Researcher: Which surface does this 67-residue minibinder cover? Its target is a PD(D/E)XK endonuclease domain-containing protein from Alphaproteobacteria.

Target sequence: MTPRSFNNQLAGQIGESLVVAELGRRGLVATAFAGNVPDIDLLAYRNGRTIALQVKSVRTGSVSFDAKRFMTIEFEGDRQIITETAPGLDASLIFVFVSIGQRSGEDGFFILDQGTLQGIVCANHAAWLAKHGGIRPKNPQSTHTAVSFAQLDKFRDNWSLIETRLSEER

Starting binder: MSIEEDVLDAKMDEDPEEAFELVLRFQKEHGLGDAEELREIARALKRDIDHAFDLVERYVKRYARRQ

The predicted pose of the binder on its target:
Amino acid sequence: MTPRSFNNQLAGQIGESLVVAELGRRGLVATAFAGNVPDIDLLAYRNGRTIALQVKSVRTGSVSFDAKRFMTIEFEGDRQIITETAPGLDASLIFVFVSIGQRSGEDGFFILDQGTLQGIVCANHAAWLAKHGGIRPKNPQSTHTAVSFAQLDKFRDNWSLIETRLSEER
Amino acid sequence: MSIEEDVLDAKMDEDPEEAFELVLRFQKEHGLGDAEELREIARALKRDIDHAFDLVERYVKRYARRQ
Repeated sequence: MTPRSFNNQLAGQIGESLVVAELGRRGLVATAFAGNVPDIDLLAYRNGRTIALQVKSVRTGSVSFDAKRFMTIEFEGDRQIITETAPGLDASLIFVFVSIGQRSGEDGFFILDQGTLQGIVCANHAAWLAKHGGIRPKNPQSTHTAVSFAQLDKFRDNWSLIETRLSEER
Repeated sequence: MSIEEDVLDAKMDEDPEEAFELVLRFQKEHGLGDAEELREIARALKRDIDHAFDLVERYVKRYARRQ
């Protein structure tokens, strides 16, 4: 295990613990999802209702994705073409992004559903590609993308999304 | 216009050398951060692209908003 791989694993554990604590302060039970199912990190529970959360934690100012999670990409040589948004994506899945601070209490939390996140990531990636004429300046065949926490700022401390989902009638 | 935006552009392009150049320019203009932080980024550049970006973005997170 390299130092970077181990450090990234600790960031994930820190972020999940912080989210459980924040939910607990709001009267919501949350627990880690046993079995490490992809794309689900926590279950939040209240009043007989359960919802799944994905937690992404970083020590940095941005979060990376494979763009193909959110969009369909085809190539004409080195030209990267976004043909549509990814079909079959669960728009209702809730993401909690954690910006881990240098000190306890300096953490940031950004809460939004996957449908909203998809729109943000797709728009950002498309605009970035257009800025470069459709060809990535380096590594033309890479589908790497990222969004910054500044781009997610309107979702800062949006815990009410989780509370609302747990209060909705079936 | 902002170093945050320029570093994000470099990260989207997977260009850690450009990201470090942005930090060097920022440090030259503002004098923030210490020499060890810059040396750590320089050491990471050739060995671990993700680590280099982590260090650059932590620098930006720490210092850019104080300007």

Modeller: It covers exposed strands and the loops and helix beside them. Binder helix 1 and the following loop lie against target W128, H144 and A146, near the basic K131, R136 and K138. Binder helix 4 runs along target R59 to S62 and reaches S99. All structures and outcomes here are computed and scored by a model, not measured experimentally.

Researcher: What does D13A do at the end of binder helix 1?

Modeller: Predicted binding is stronger, and the substitution is kept. The aspartate rests against target W128, P137 and K138, hydrogen bonding to the K138 backbone. Alanine retains W128 and P137, while binder L8, D9 and E14 gain contacts. A small nonpolar group may let the helix settle better beside the tryptophan.

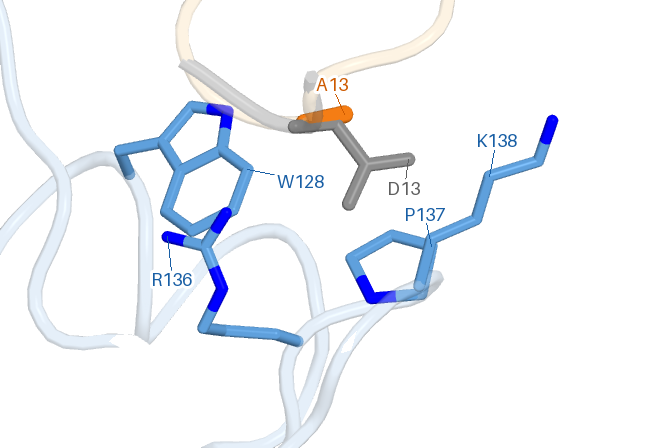
D13A beside target W128, P137 and K138, with the old side chain gray, the new one orange and target residues blue. The close-ups each come from a single predicted structure, whose polar contacts are dashed; the description keeps to bonds found in a majority of the models.

Researcher: And R58E, in binder helix 4?

Modeller: The modelled interaction gets much weaker, so the D13A variant remains the best design so far. Binder R58 lies against target R59, and reversing its charge should relieve repulsion. Yet the variant cannot be placed reliably on the target, which the old contacts do not explain.

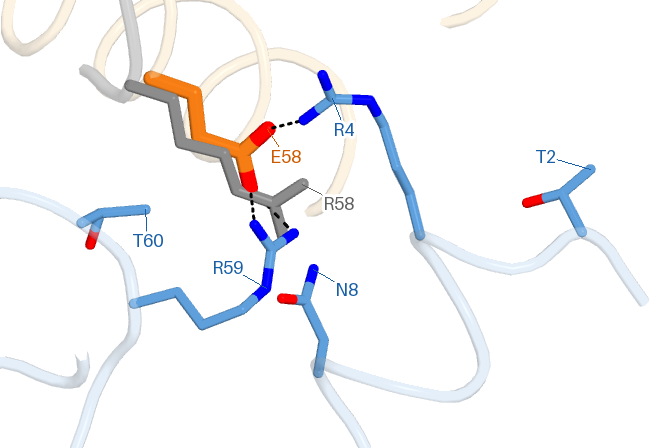
R58E with target R4, R59 and T60.

Researcher: What about Q27A in helix 2, with I49E and H51L in helix 4?

Modeller: That variant is far inferior by the score and is dropped. None of the original residues touches the target consistently, but the binder's placement becomes uncertain. An effect on its own fold is possible, though no single substitution can be blamed.

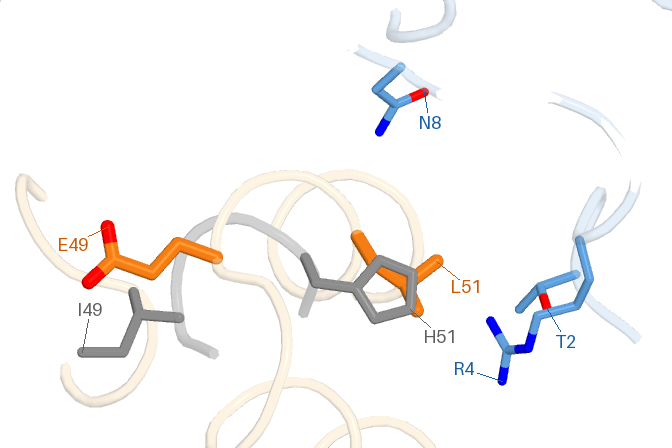
H51L and I49E with target T2, R4 and N8.

Researcher: How do A13Y, E37Y and R58Q fare together?

Modeller: Predicted binding is much weaker, with no dependable arrangement of the complex, and none is kept. Tyrosine may be too bulky where binder A13 meets target W128 and P137. However, the arginine beside target R59 also changes, as does binder E37, which sits in helix 3 without a regular target partner.

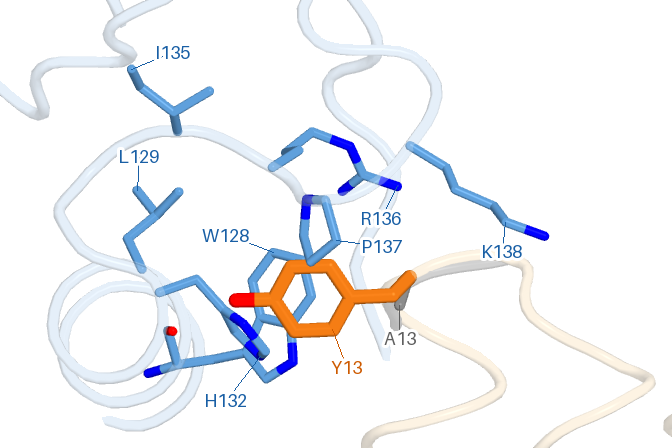
A13Y laid onto the earlier design's pose, near target W128, H132 and P137.

Researcher: What happens with L8F and D9E in helix 1, plus R62K in helix 4?

Modeller: This variant is superior by the score and becomes the best design so far. Leucine covers target A146 and V147, whereas phenylalanine also reaches S62, S148 and Q151. Binder E9 preserves the salt bridge to target K131 and leans on W128. Binder K62, like the arginine, only grazes target Q102. Broader packing by helix 1 plausibly helps, but the contributions are not separated.

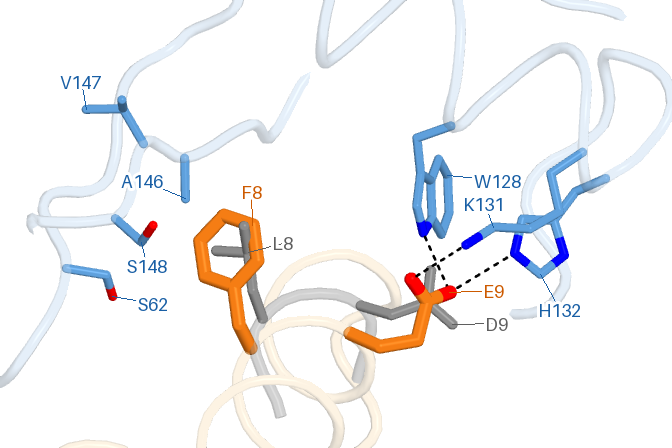
L8F and D9E among target W128, K131, A146 and V147.

Researcher: And E17Y, in binder helix 2?

Modeller: The modelled interaction gets weaker, so glutamate stays. It brushes target K138, while tyrosine finds no lasting partner. Binder D15 also loses its salt bridge to that lysine, and binder D54 leaves target T60. Negative charge seems useful near K138.

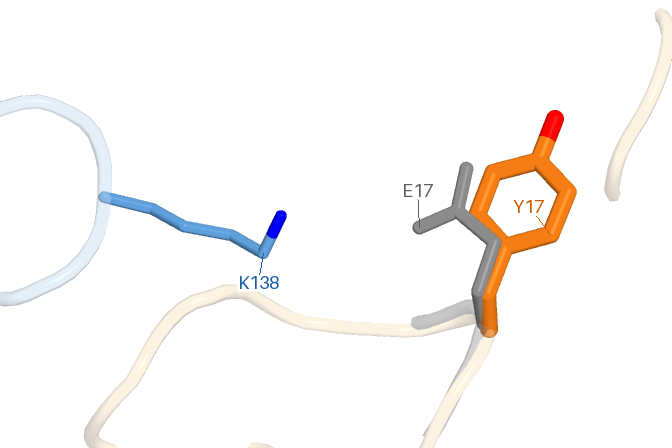
E17Y with target K138.

Researcher: What of E36P in helix 3 and K61R in helix 4?

Modeller: Predicted binding is essentially unchanged, and neither is carried forward. Proline gives up a contact with target M1. Arginine, like lysine, hydrogen bonds to target S99 and the R59 backbone, but exchanges the I100 backbone for that of T60. Either long, basic donor may suit this site.

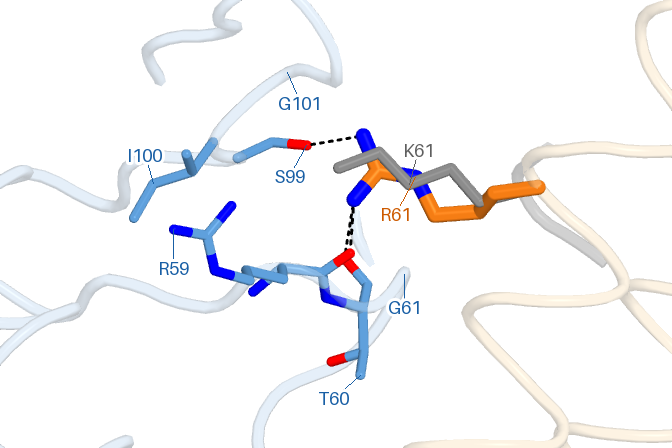
K61R near target R59, T60, S99 and I100.

Researcher: What does I49E do alone?

Modeller: It makes predicted binding much weaker and is set aside. Binder I49 has no persistent target contact, yet with glutamate the complex has no trustworthy geometry. The effect is presumably indirect, perhaps through the packing of helix 4 in this particular sequence.

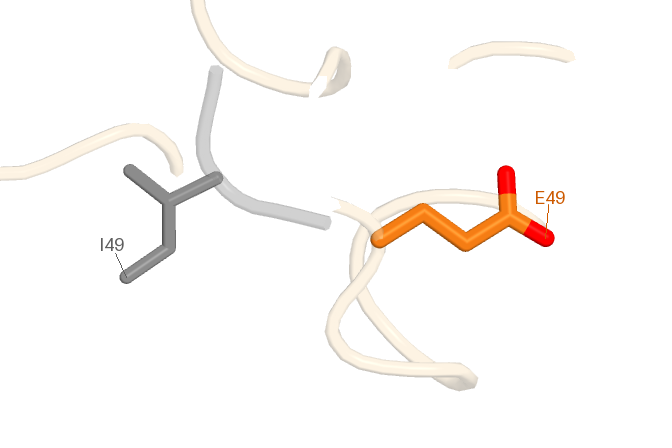
I49E laid onto the earlier design's pose, with no target residue close enough to draw.

Researcher: How about E9S, K11R, E14K and E17P, running from helix 1 into helix 2?

Modeller: By the score the variant is far inferior, and it is discarded. Its position on the target is unresolved. Beforehand, binder E9 and E14 form salt bridges with target K131 and R136, binder K11 bonds to target S62, and binder E17 skims target K138. Removing acids and adding a lysine probably suits this basic patch poorly, and proline could also disturb the backbone.

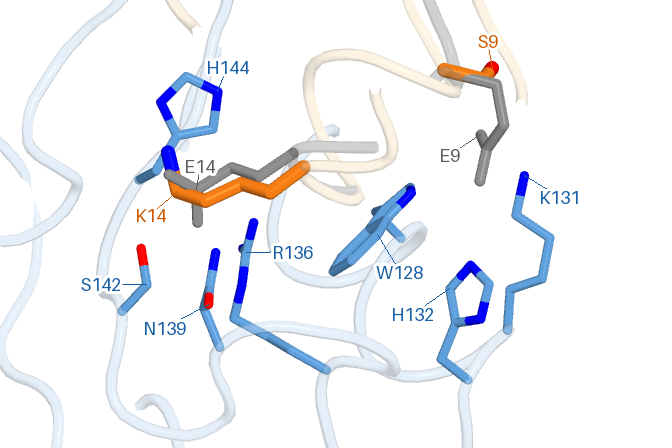
E14K and E9S laid onto the earlier design's pose, near target W128, K131 and R136.

Researcher: What comes of H51L, F53I and R58E, all in helix 4?

Modeller: The modelled interaction gets stronger, making this the best design so far. Unlike histidine, binder L51 reaches target R4, while position 53 stays off the interface. Binder E58 lies against target R59 and T60 without the arginine's repulsion, and binder E17 gains a salt bridge to target K138. Since R58E alone is strongly unfavorable in an earlier design, its effect appears to depend on the surrounding sequence.

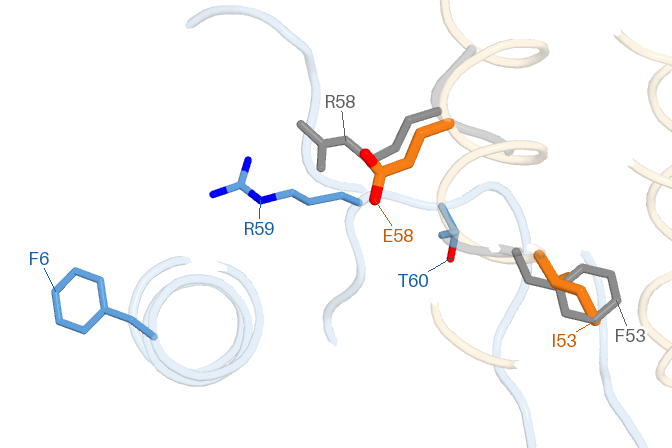
R58E and F53I with target F6, R59 and T60.

Researcher: And E14Y in the loop after helix 1, with L51Q and E58T?

Modeller: Predicted binding is far weaker, so none is retained. Tyrosine still touches target H144 but loses the glutamate's salt bridge to R136 and hydrogen bond to S142. Binder Q51 lets go of target R4, and T58 scarcely reaches target R59 and T60. Any of these losses could contribute.

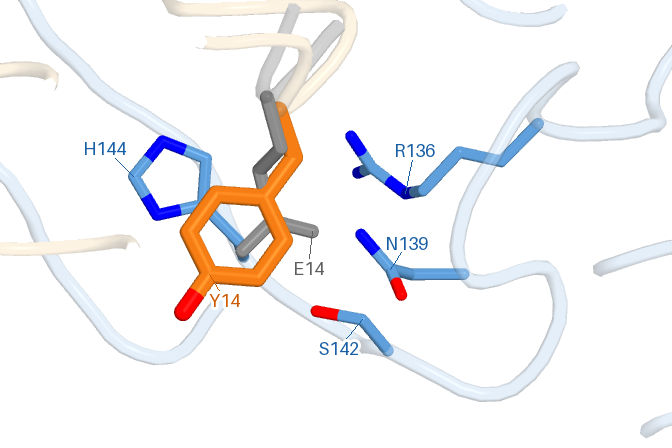
E14Y beside target R136, N139, S142 and H144.

Researcher: What about K11H and E14Q, with E57N and K61Y in helix 4?

Modeller: This combination is greatly inferior by the score and is not kept. Binder H11 trades hydrogen bonding with target S62 for S64, and neutral Q14 loses the bridge to target R136. The shorter N57 no longer bonds to target S62. Binder Y61 keeps target S99 but loses the backbone bonds to R59 and I100. Together, these suggest that the polar network matters.

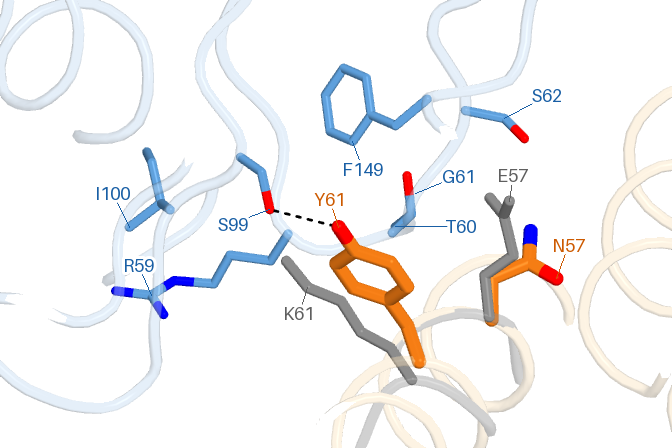
K61Y and E57N near target T60, G61, S62 and S99.

Researcher: How does D6Q in helix 1 fare with I49E?

Modeller: Predicted binding is stronger, and both join the best design so far. Neither position holds a target contact before or after, so the interface offers no explanation. I49E alone is very unfavorable earlier; D6Q or the intervening helix 4 substitutions may account for the difference.

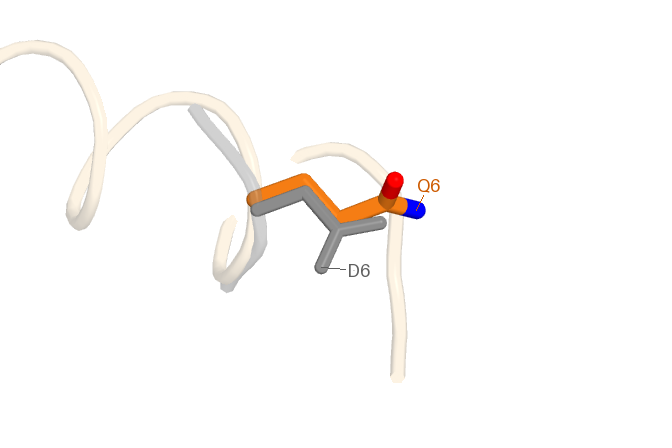
D6Q, with no target residue near enough to show.

Researcher: What follows from A13D with E57Q?

Modeller: A much weaker modelled interaction, so both are rejected. Aspartate hydrogen bonds to target W128 and H132 in place of alanine's packing, while binder E9 loses its bond to that tryptophan. Binder Q57 still bonds to the target S62 side chain, but both it and binder K11 lose that serine's backbone. New polar contacts, even a salt bridge from binder E58 to target R59, apparently do not compensate.

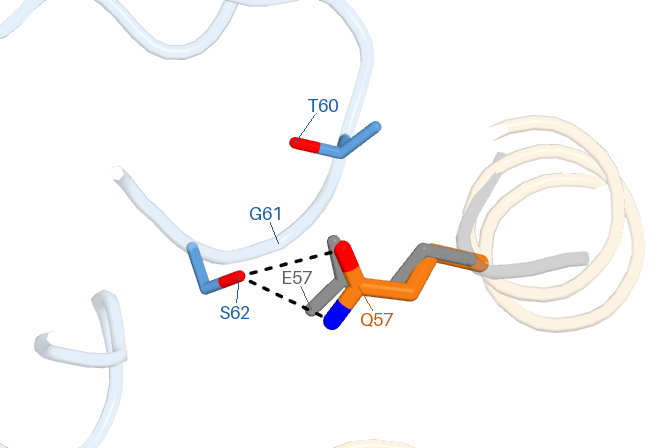
E57Q beside target T60, G61 and S62.

Researcher: And F8Y and M12W in helix 1, D48H in a loop, and E57Q?

Modeller: The variant is far inferior by the score, has no credible docked position, and is dropped. Binder M12 fits against target W128, T145 and A146, next to binder F8, so larger side chains may crowd that patch. Binder D48 has no stable target partner, but changing E57 could also disrupt bonding to target S62.

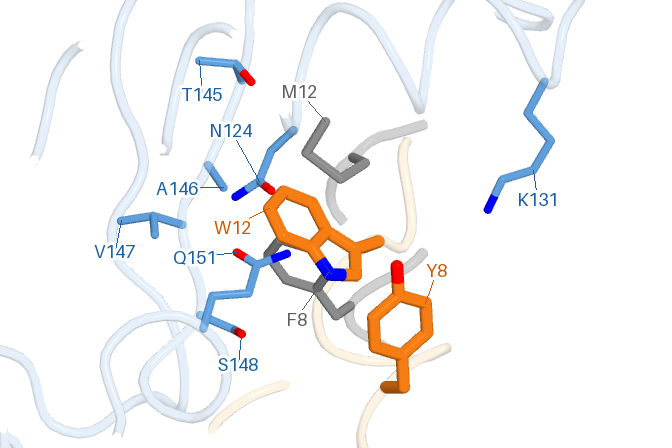
M12W and F8Y laid onto the earlier design's pose, near target T145, A146 and V147.

Researcher: What do F20L, A35R and R65G do in helices 2, 3 and 4?

Modeller: They leave predicted binding about level and are not adopted. Neither the old nor the new residues engage the target consistently. A salt bridge appears between binder E40 and target R4, without evident net benefit.

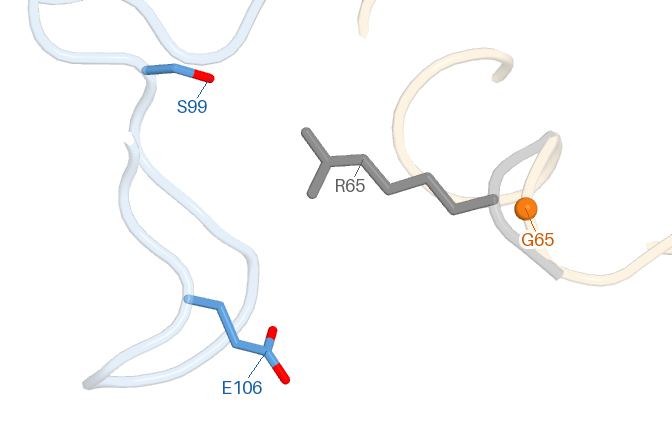
R65G with target S99 and E106.

Researcher: How about D50M, D54N, V56A and Y59F, along helix 4?

Modeller: The variant is superior by the score, and all are carried forward. Binder M50 now lightly touches target S64 and H144, and N54 rests on target T60 as the aspartate does. Binder positions 56 and 59 remain out of contact. Binder K61 adds packing against target T60, while K11 loses its backbone bond to target H144. These modest shifts do not single out a cause.

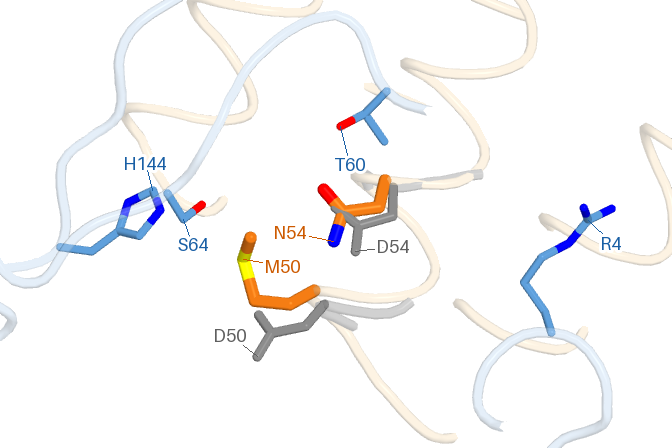
D54N and D50M with target T60, S64 and H144.

Researcher: And E9Y together with K61Y and K62L?

Modeller: The modelled interaction gets far weaker, and the best design so far stands. Binder Y9 lies against target W128 but loses the hydrogen bond there and the salt bridge to K131. Binder Y61 touches target T60 and G61 without the lysine's hydrogen bonds, and L62 leaves target Q102. The binder also shifts, suggesting that nonpolar bulk replaces these charged residues poorly.

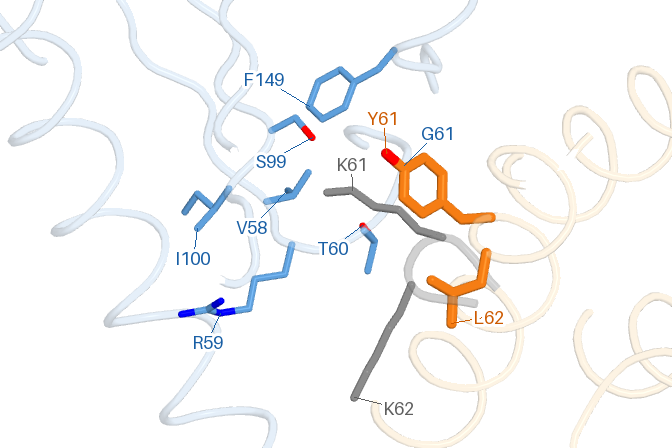
K61Y and K62L near target R59, T60, G61, S99 and I100.

Researcher: Which design is best overall?

Modeller: The one that adds D50M, D54N, V56A and Y59F to the retained D6Q, L8F, D9E, D13A, I49E, H51L, F53I, R58E and R62K. Its predicted binding is far stronger than the starting binder's, and its interface is modelled with confidence.

Final binder: MSIEEQVFEAKMAEDPEEAFELVLRFQKEHGLGDAEELREIARALKRDEMLAINLAEEFVKKYARRQ

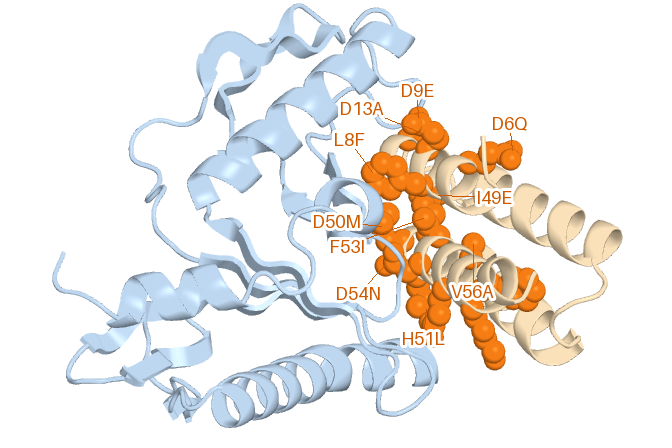
The final complex, with the target pale blue, the binder pale orange and side chains that differ from the start as orange spheres.

Researcher: What does this target want from a binder?

Modeller: The predictions favor a closely fitted nonpolar patch edged with acids. On helix 1, that means F8 spread over target A146 to S148, with flexible M12 and small A13 against target W128. Around them, binder E9, E14 and E17 pair with target K131, R136 and K138, respectively. Single substitutions support alanine at 13 and glutamate at 17; the other preferences are inferred from contacts and combined changes.

They also favor long polar side chains, with binder K11 and E57 hydrogen bonding to target S62, and a basic donor at binder position 61 reaching target S99 and nearby backbone. Binder E58 ends up against target R59 and bridged to R4, but glutamate there, as at binder position 49, is favored only in some sequences.

Variants tend to be inferior by the score when they remove the acids facing those basic partners on the target, put large aromatics at binder positions 12 or 13, or replace binder E57 with an amide or K61 with tyrosine.